# Side chain by side chain: a minibinder for a spider BEN domain

An arginine stands partway along one helix of the target, offering both a positive charge and a long stem to lean against. That helix, with a nearby phenylalanine and a few loop residues, formed the site for a 64-residue minibinder against a BEN domain-containing protein from the spider Araneus ventricosus.

Target sequence: MKYRDLKKKYKLSKKNKEKVETENPDLVKIGQHLHIDKHRLALCRVTDFSKYTCDLMDVVFGRENLATSVLRGIKGTSKKVLDPNYVSDIQGHVACKFNVNVSLVRATMRNKLNSASKAVKCEKMQ

Starting binder: NEFDEEEEEEAEGGELGNLIRQYRTLRRMLRNARRRGIDDPEFIREIRELIPELAAQIRALRAQ

Predicted structure:
């Protein structure tokens, strides 16, 4: 059955990717924990550190997760906290790449989260 | 490194230009947040603290 053969090939390919991830030429390591597809990373805008941060967050976390997550847990909220290891990896990477203070990157990440949350809320109400 | 930003390290006054871009970006973020009614006082406070710090660094480099 053609579909059974495709599923087996996909499953085997996924297992091999996990086995040799550090040797995969399509992955780029960012910081201590983060591995990103180099083609998706190459599409991030590099003209400005804030645009790069926003695009990178879309690649790493995805739009849905960004709209429903926060950087820091606040008592009384059910929103999820972004993985602090990935947040730290992004902050260090951007700070080094653009020679900017980590505090600027953190502020940019909060700005992105605020904007993503507001956009989804407006879409649902409209 | 494989990223396209390596050519910028050769530009005259690159540190000053980098600080000016950061300053402009922060000012824009603050304006946009206020215009859009973003209710995040910690974010606003962080931006307000960073802006004068960057301005001071820019002034220091221009005095050299």
């Amino acid at each position: 059955m053609k579909y059974r053969d495709l599923k087996k090939k996909y499953k085997l390919s996924k297992k091999n990717k996990e086995k040799v991830e550090t040797e995969n030429p399509d992955l780029v390591k960012i910081g201590q924990h983060l591995h990103i597809d180099k083609h998706r990373l190459a599409l991030c805008r590099v003209t400005d550190f804030s645009k790069y941060t926003c695009d990178l967050m879309d690649v790493v976390f995805g739009r849905e997760n960004l709209a429903t997550s926060v950087l820091r847990g606040i008592k009384g909220t059910s929103k999820k906290v972004l993985d602090p290891n990935y947040v730290s990896d992004i902050q260090g990477h951007v700070a080094c790449k653009f020679n900017v203070n980590v505090s600027l990157v953190r502020a940019t990440m909060r700005n992105k989260l605020n904007s993503a949350s507001k956009a989804v809320k407006c879409e649902k109400m409209q | 490194n494989e990223f396209d930003e390596e050519e910028e390290e050769e530009a005259e006054g690159g540190e000053l230009g980098n600080l000016i871009r950061q300053y402009r970006t922060l000012r824009r973020m603050l304006r946009n947040a206020r215009r859009r009614g973003i209710d995040d006082p910690e974010f606003i406070r962080e931006i307000r603290e960073l802006i004068p710090e960057l301005a001071a660094q820019i002034r220091a480099l221009r005095a050299q």

All structures and effects here were predicted by computer, and none was measured. Each mutant was built from, and compared with, the best design so far, called the parent sequence.

The starting binder's second helix lay against target Phe49, Leu104 and Asn111. A connecting loop met target Asn114, and the third helix reached target Arg106 and Arg110.

## Mutant 1

With E5K, N18L, D40Y and L50G, the binder was expected to bind far less tightly. No reliable pose emerged. Binder Asn18 had hydrogen-bonded to the target backbone at Phe98 and Asn99, which leucine's side chain cannot do. Asp40 and Leu50 had also touched the target, so the cause was unclear.

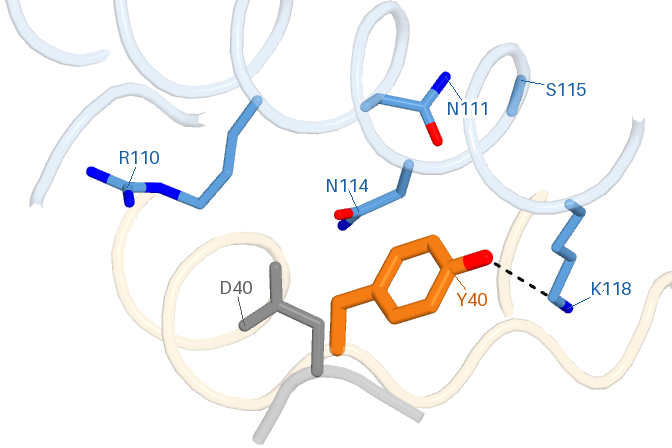
D40Y near target Arg110, Asn111 and Asn114, with the old side chain gray, the new one orange and the target blue. In every panel, a dashed line is a polar contact in that particular model; the description keeps to bonds found in a majority of the models.

## Mutant 2

With D40L, predicted binding weakened sharply, leaving no credible pose. The binder's loop residue Asp40 had hydrogen-bonded to target Asn114. Leucine has a similar shape but no polar tip, suggesting that this spot needed polarity.

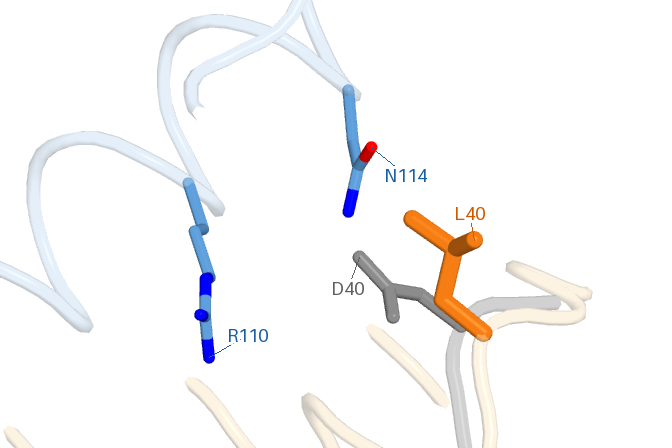
D40L beside target Arg110 and Asn114.

## Mutant 3

With D4E, D40R, E42Q and L50F in place, the modelled binder plausibly bound worse. The pose shifted. Binder Arg40 hydrogen-bonded to target Asn111 and Ser115 but brought its positive charge near Lys118. Binder Gln42 gave up glutamate's salt bridges to target Arg72 and Arg110. Poorer charge matching may have contributed.

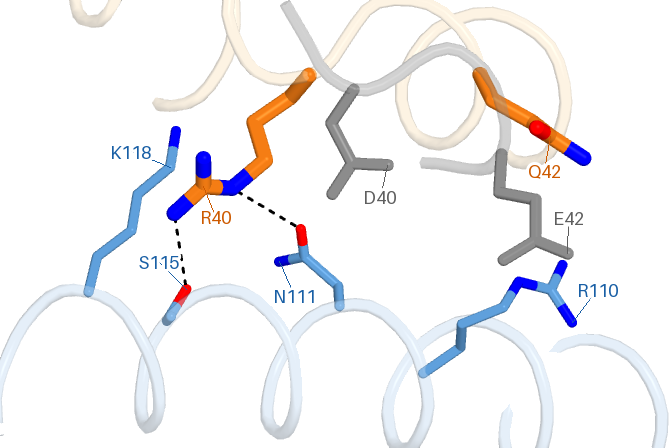
D40R and E42Q near target Arg110, Asn111, Ser115 and Lys118, with the old binder overlaid on the new pose.

## Mutant 4

Here L26V, M29A, R36P and L54V lowered predicted binding. The binder docked differently. Its Val26 only grazed target Leu104, Ala29 traded target Thr108 and Asn111 for Ala107, and Pro36 lost the backbone hydrogen bond to target Lys118. The shorter side chains perhaps left the interface underfilled.

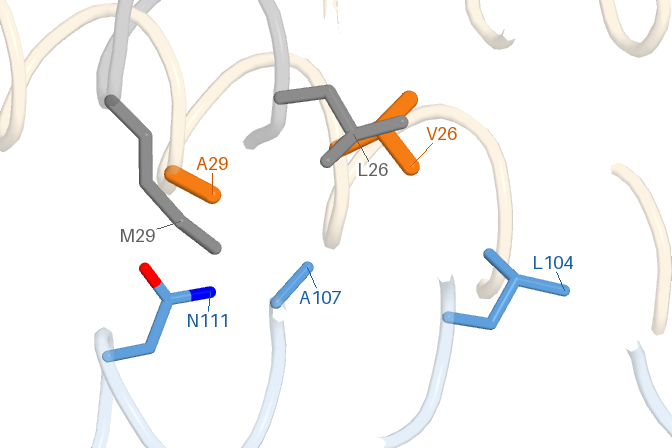
M29A and L26V near target Leu104, Ala107 and Asn111, with the old binder overlaid on the new pose.

## Mutant 5

The Q22Y, R36L, I38Y and L50Q mutant was predicted to bind much less avidly than the parent sequence. Its placement was uncertain. Binder Gln22 and Leu50 had both rested on target Leu104, where a bulky ring or a polar replacement may have fitted poorly.

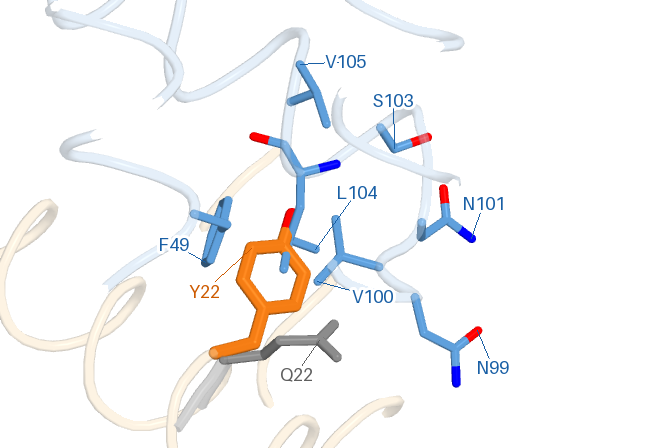
Q22Y near target Phe49, Val100 and Leu104, with the mutant overlaid on the parent's pose.

## Mutant 6

Carrying I38V, F43V, E46D and L50V, the binder was expected to attach far less firmly. No dependable pose was found. Every change shortened a side chain that had touched the target helix between Ser103 and Asn114, so the losses may have added up.

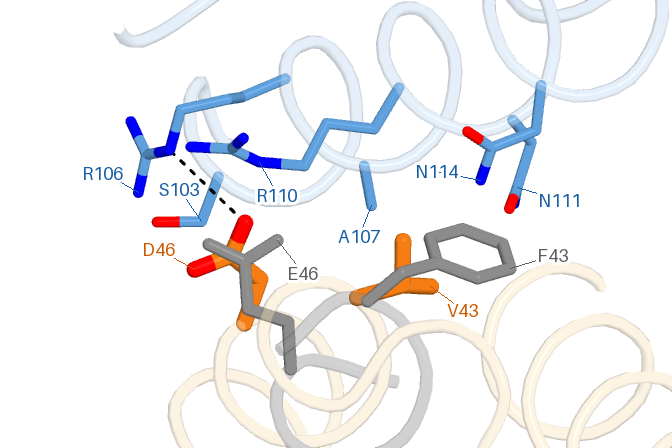
E46D and F43V near target Arg106, Arg110 and Asn111.

## Mutant 7

With F3Y, E5R, D40E and E46D, the binder was expected to bind about as tightly. Binder Asp46 kept the salt bridge to target Arg106 and added another to Arg110, while Glu40 merely brushed target Asn114. Both positions stayed acidic, which probably suited this basic surface. The first-helix changes made no lasting contact.

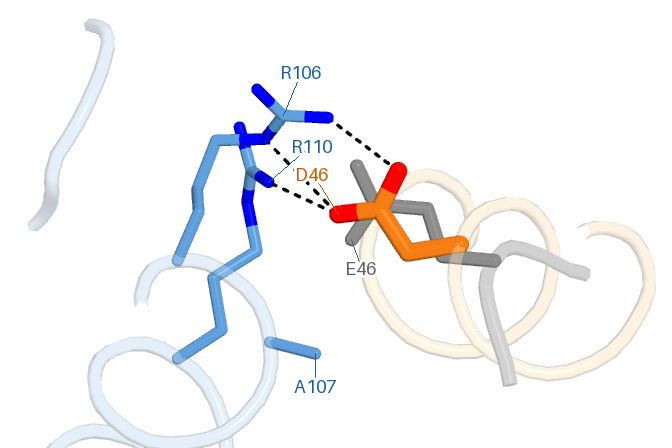
E46D beside target Arg106, Ala107 and Arg110.

## Mutant 8

With F3P, D4S, L26F and E42D, computed binding weakened greatly. Binder Phe26 reached target Phe49 and Ala107 as well as Leu104, but binder Thr25 lost Phe49. The shorter Asp42 kept target Arg72 and lost Arg110. These contacts did not clearly explain so large a drop.

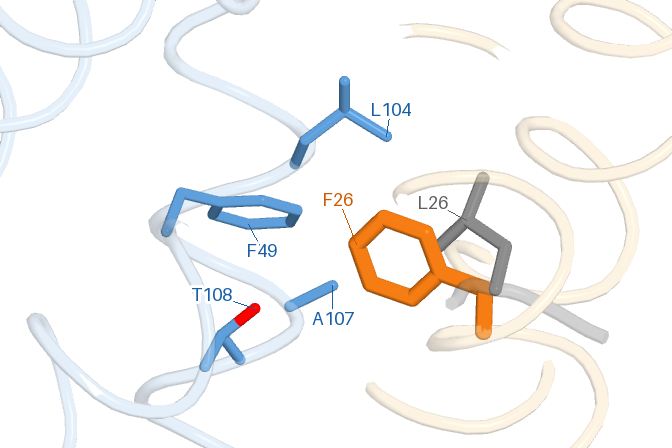
L26F among target Phe49, Leu104, Ala107 and Thr108.

## Mutant 9

With E5D in place, the modelled binder plausibly bound about the same. Neither acid at this first-helix position made steady contact with the target.

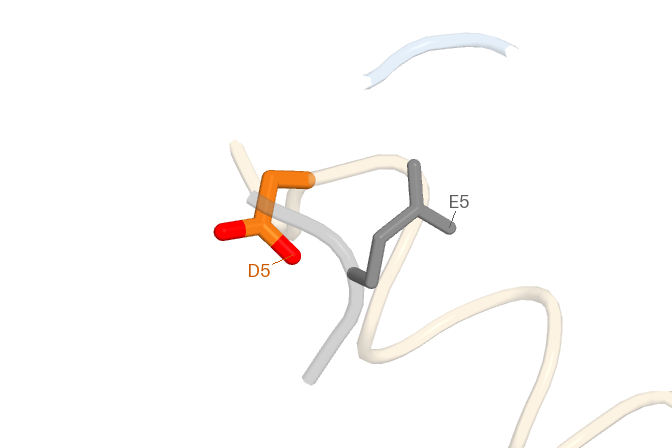
E5D, with the old binder overlaid on the new pose and no target residue close enough to draw.

## Mutant 10

Here Q22G, L26R, E42D and L50Y lowered predicted binding steeply, and no trustworthy pose remained. Binder positions 22, 26 and 50 had all pressed on target Leu104. Removing one side chain and adding a charge and a ring probably disrupted that greasy patch.

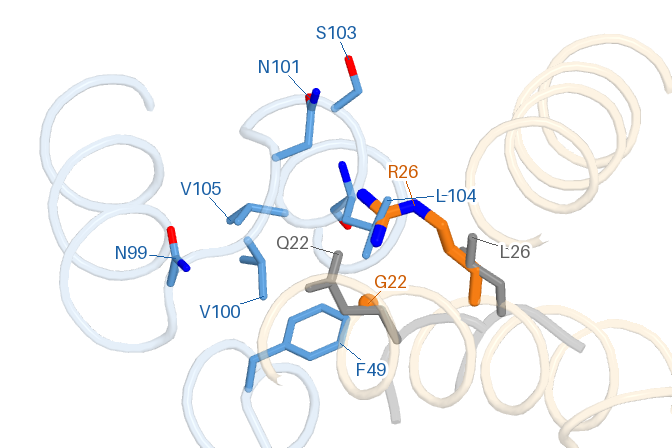
Q22G and L26R near target Phe49, Val100 and Leu104, with the mutant overlaid on the parent's pose.

## Mutant 11

The D4Y, M29E, D40L and E46I mutant was predicted to bind far less avidly than the parent sequence. It had no convincing pose. D40L had done as much alone, so the cost of replacing binder Met29, against target Thr108, or Glu46, paired with target Arg106, stayed unknown.

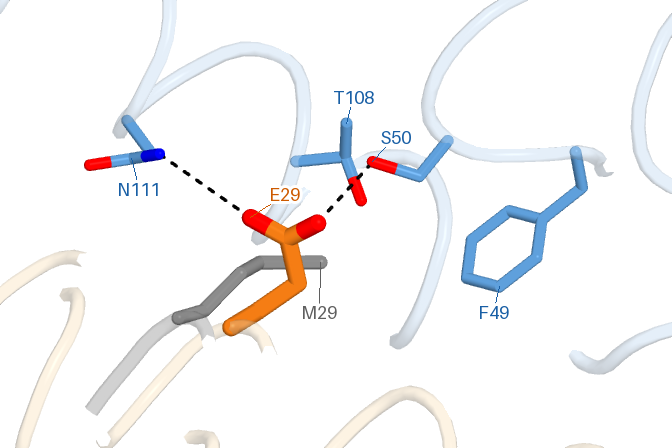
M29E near target Phe49, Thr108 and Asn111.

## Mutant 12

Carrying L26M, the binder was expected to attach more firmly. Its second-helix leucine had touched target Leu104, whereas methionine reached Phe49 too, and binder Glu46 settled against target Ala107. Phenylalanine had also reached Phe49 in mutant 8, so methionine's advantage may have been its slim, flexible chain. This became the parent sequence.

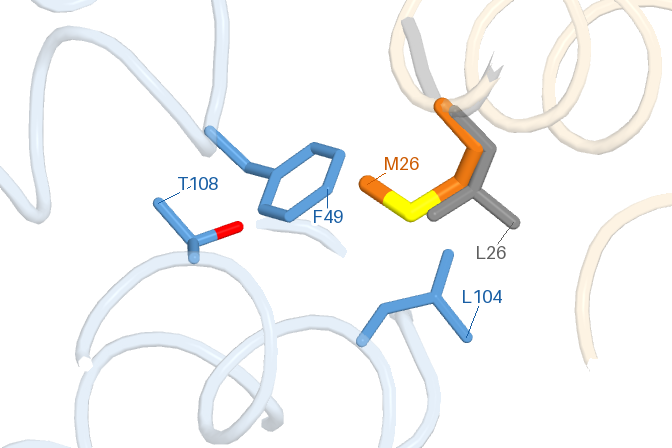
L26M among target Phe49, Leu104 and Thr108.

## Mutant 13

With T25I, R36K, E42Q and L54E, the binder was expected to bind less tightly. Binder Ile25 added contact with target Asp48, and Lys36 kept the backbone bond to target Lys118. However, Gln42 lost the salt bridges to target Arg72 and Arg110, and Glu54 put a charge near target Leu104. Either might have hurt.

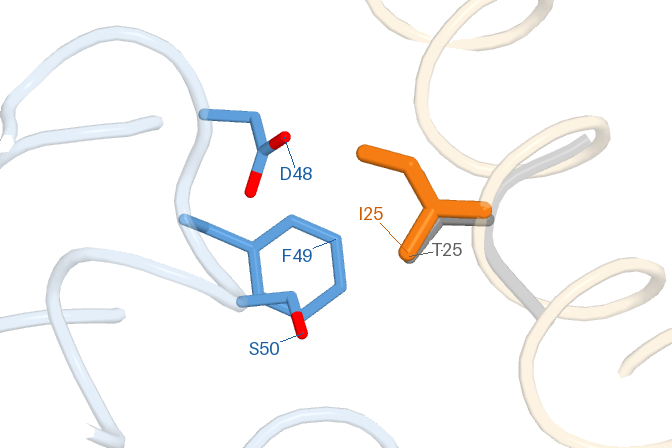
T25I beside target Asp48, Phe49 and Ser50.

## Mutant 14

With R28N, G37E, I38L and E42R, predicted binding held roughly steady. Binder Asn28 lost a salt bridge to target Asp48, and Arg42 faced the like charges of target Arg72 and Arg110. New packing, of binder Arg42 on target Ile74 and binder Leu38 on target Ser115, may have compensated. Position 42 evidently did not require an acid.

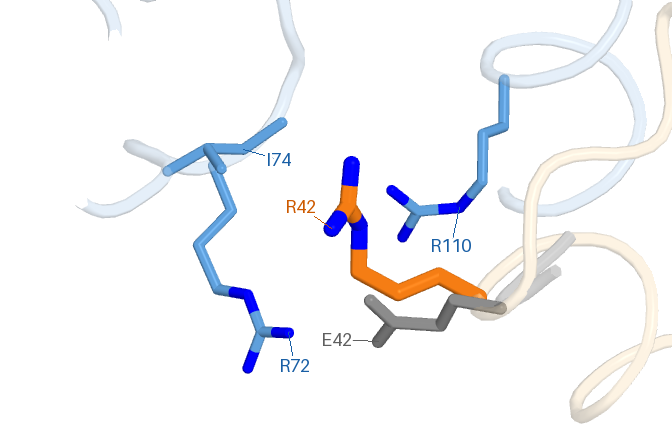
E42R near target Arg72, Ile74 and Arg110.

## Mutant 15

With R36Q in place, the modelled binder plausibly bound about as well. The hydrogen bond from this second-helix position to target Lys118 used the binder's backbone, which probably explains why it survived the swap.

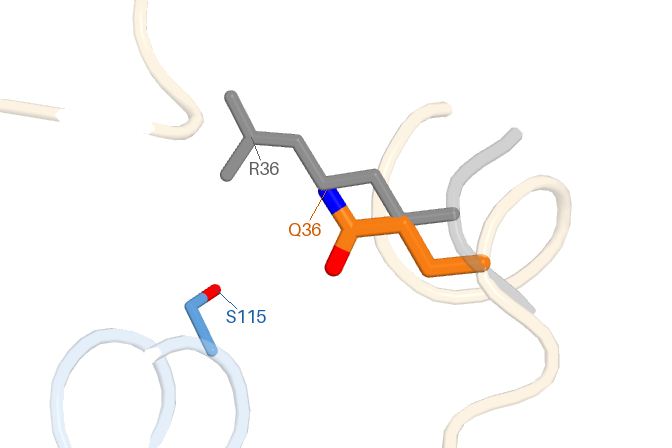
R36Q near target Ser115.

## Mutant 16

Here Q64S kept predicted binding essentially level. The binder's last residue had no persistent target contact before or after.

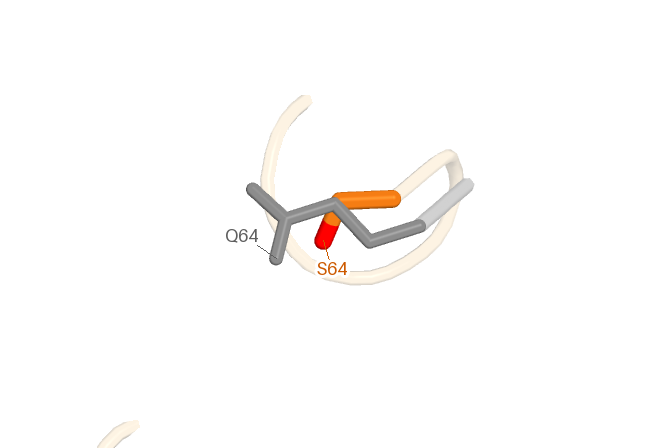
Q64S, with no target residue close enough to draw.

## Mutant 17

The I38H mutant was predicted to bind less avidly than the parent sequence. In the binder's loop, histidine kept target Asn114 but exchanged Lys118 for Ser115, and nearby binder Asp40 lost its hydrogen bond to Asn114. The ring may have unsettled a loop better served by an aliphatic side chain.

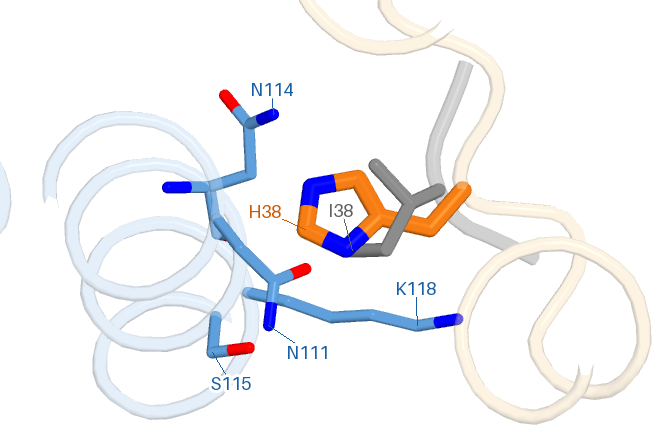
I38H near target Asn114, Ser115 and Lys118.

## Mutant 18

Carrying T25V, R34E, R36Q and F43N, the binder was expected to attach more firmly. On its third helix, Phe43 had simply leaned on target Arg110 and Asn111. Asn43 kept that packing and hydrogen-bonded to the target backbone at Ala107 and Asn111, and to the Asn111 and Asn114 side chains. Amides both donate and accept hydrogen bonds, which suits such a polar surface.

Binder Val25 touched target Asp48 as well as Phe49, Gln36 bonded to target Ser115, and Glu34 made no steady contact. Target Arg110 gained a salt bridge to binder Asp40 and lost one to Glu46. Asn43 was an appealing explanation, but it was never tested alone. All four changes were kept.

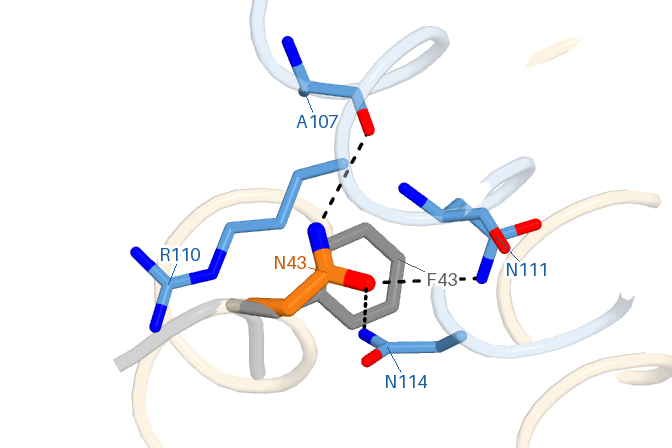
F43N among target Ala107, Arg110, Asn111 and Asn114.

## What the target wants

The best design was mutant 18, combining L26M with T25V, R34E, R36Q and F43N. It had a confidently modelled interface and far better predicted binding than the start.

Final binder: NEFDEEEEEEAEGGELGNLIRQYRVMRRMLRNAERQGIDDPENIREIRELIPELAAQIRALRAQ

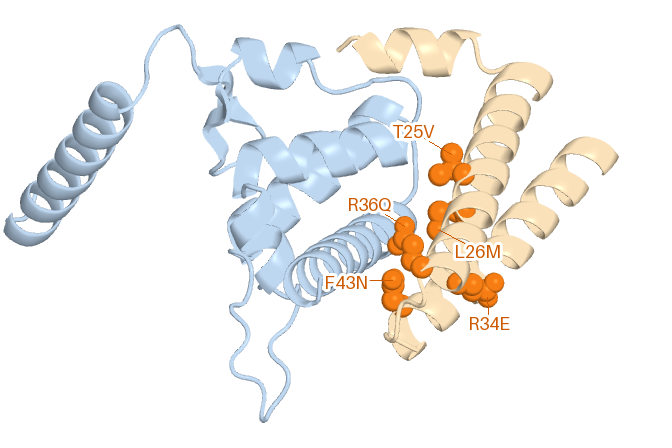
The final complex, with the target pale blue, the binder pale orange and side chains that differ from the start as orange spheres.

The predictions favored nonpolar cover for target Phe49 and Leu104, supplied by binder Val25, Met26, Leu50 and Leu54 with help from Gln22. Methionine at 26 was the only change to help in isolation, although its Phe49 contact was absent from the final model. Binder Asn18 held the target backbone at Phe98 and Asn99, and Met29 covered target Thr108 and Asn111.

Around target Arg110, Asn111 and Asn114, they favored polar binder residues: an acid at 40 and probably a small amide at 43, beside an aliphatic residue at 38. Glutamate at 42 paired with target Arg110 but appeared replaceable.

They argued most directly against leucine at binder position 40 and histidine at 38. Less certainly, since the changes came in groups, they disfavored shrinking the side chains around target Leu104 or adding charges or rings there.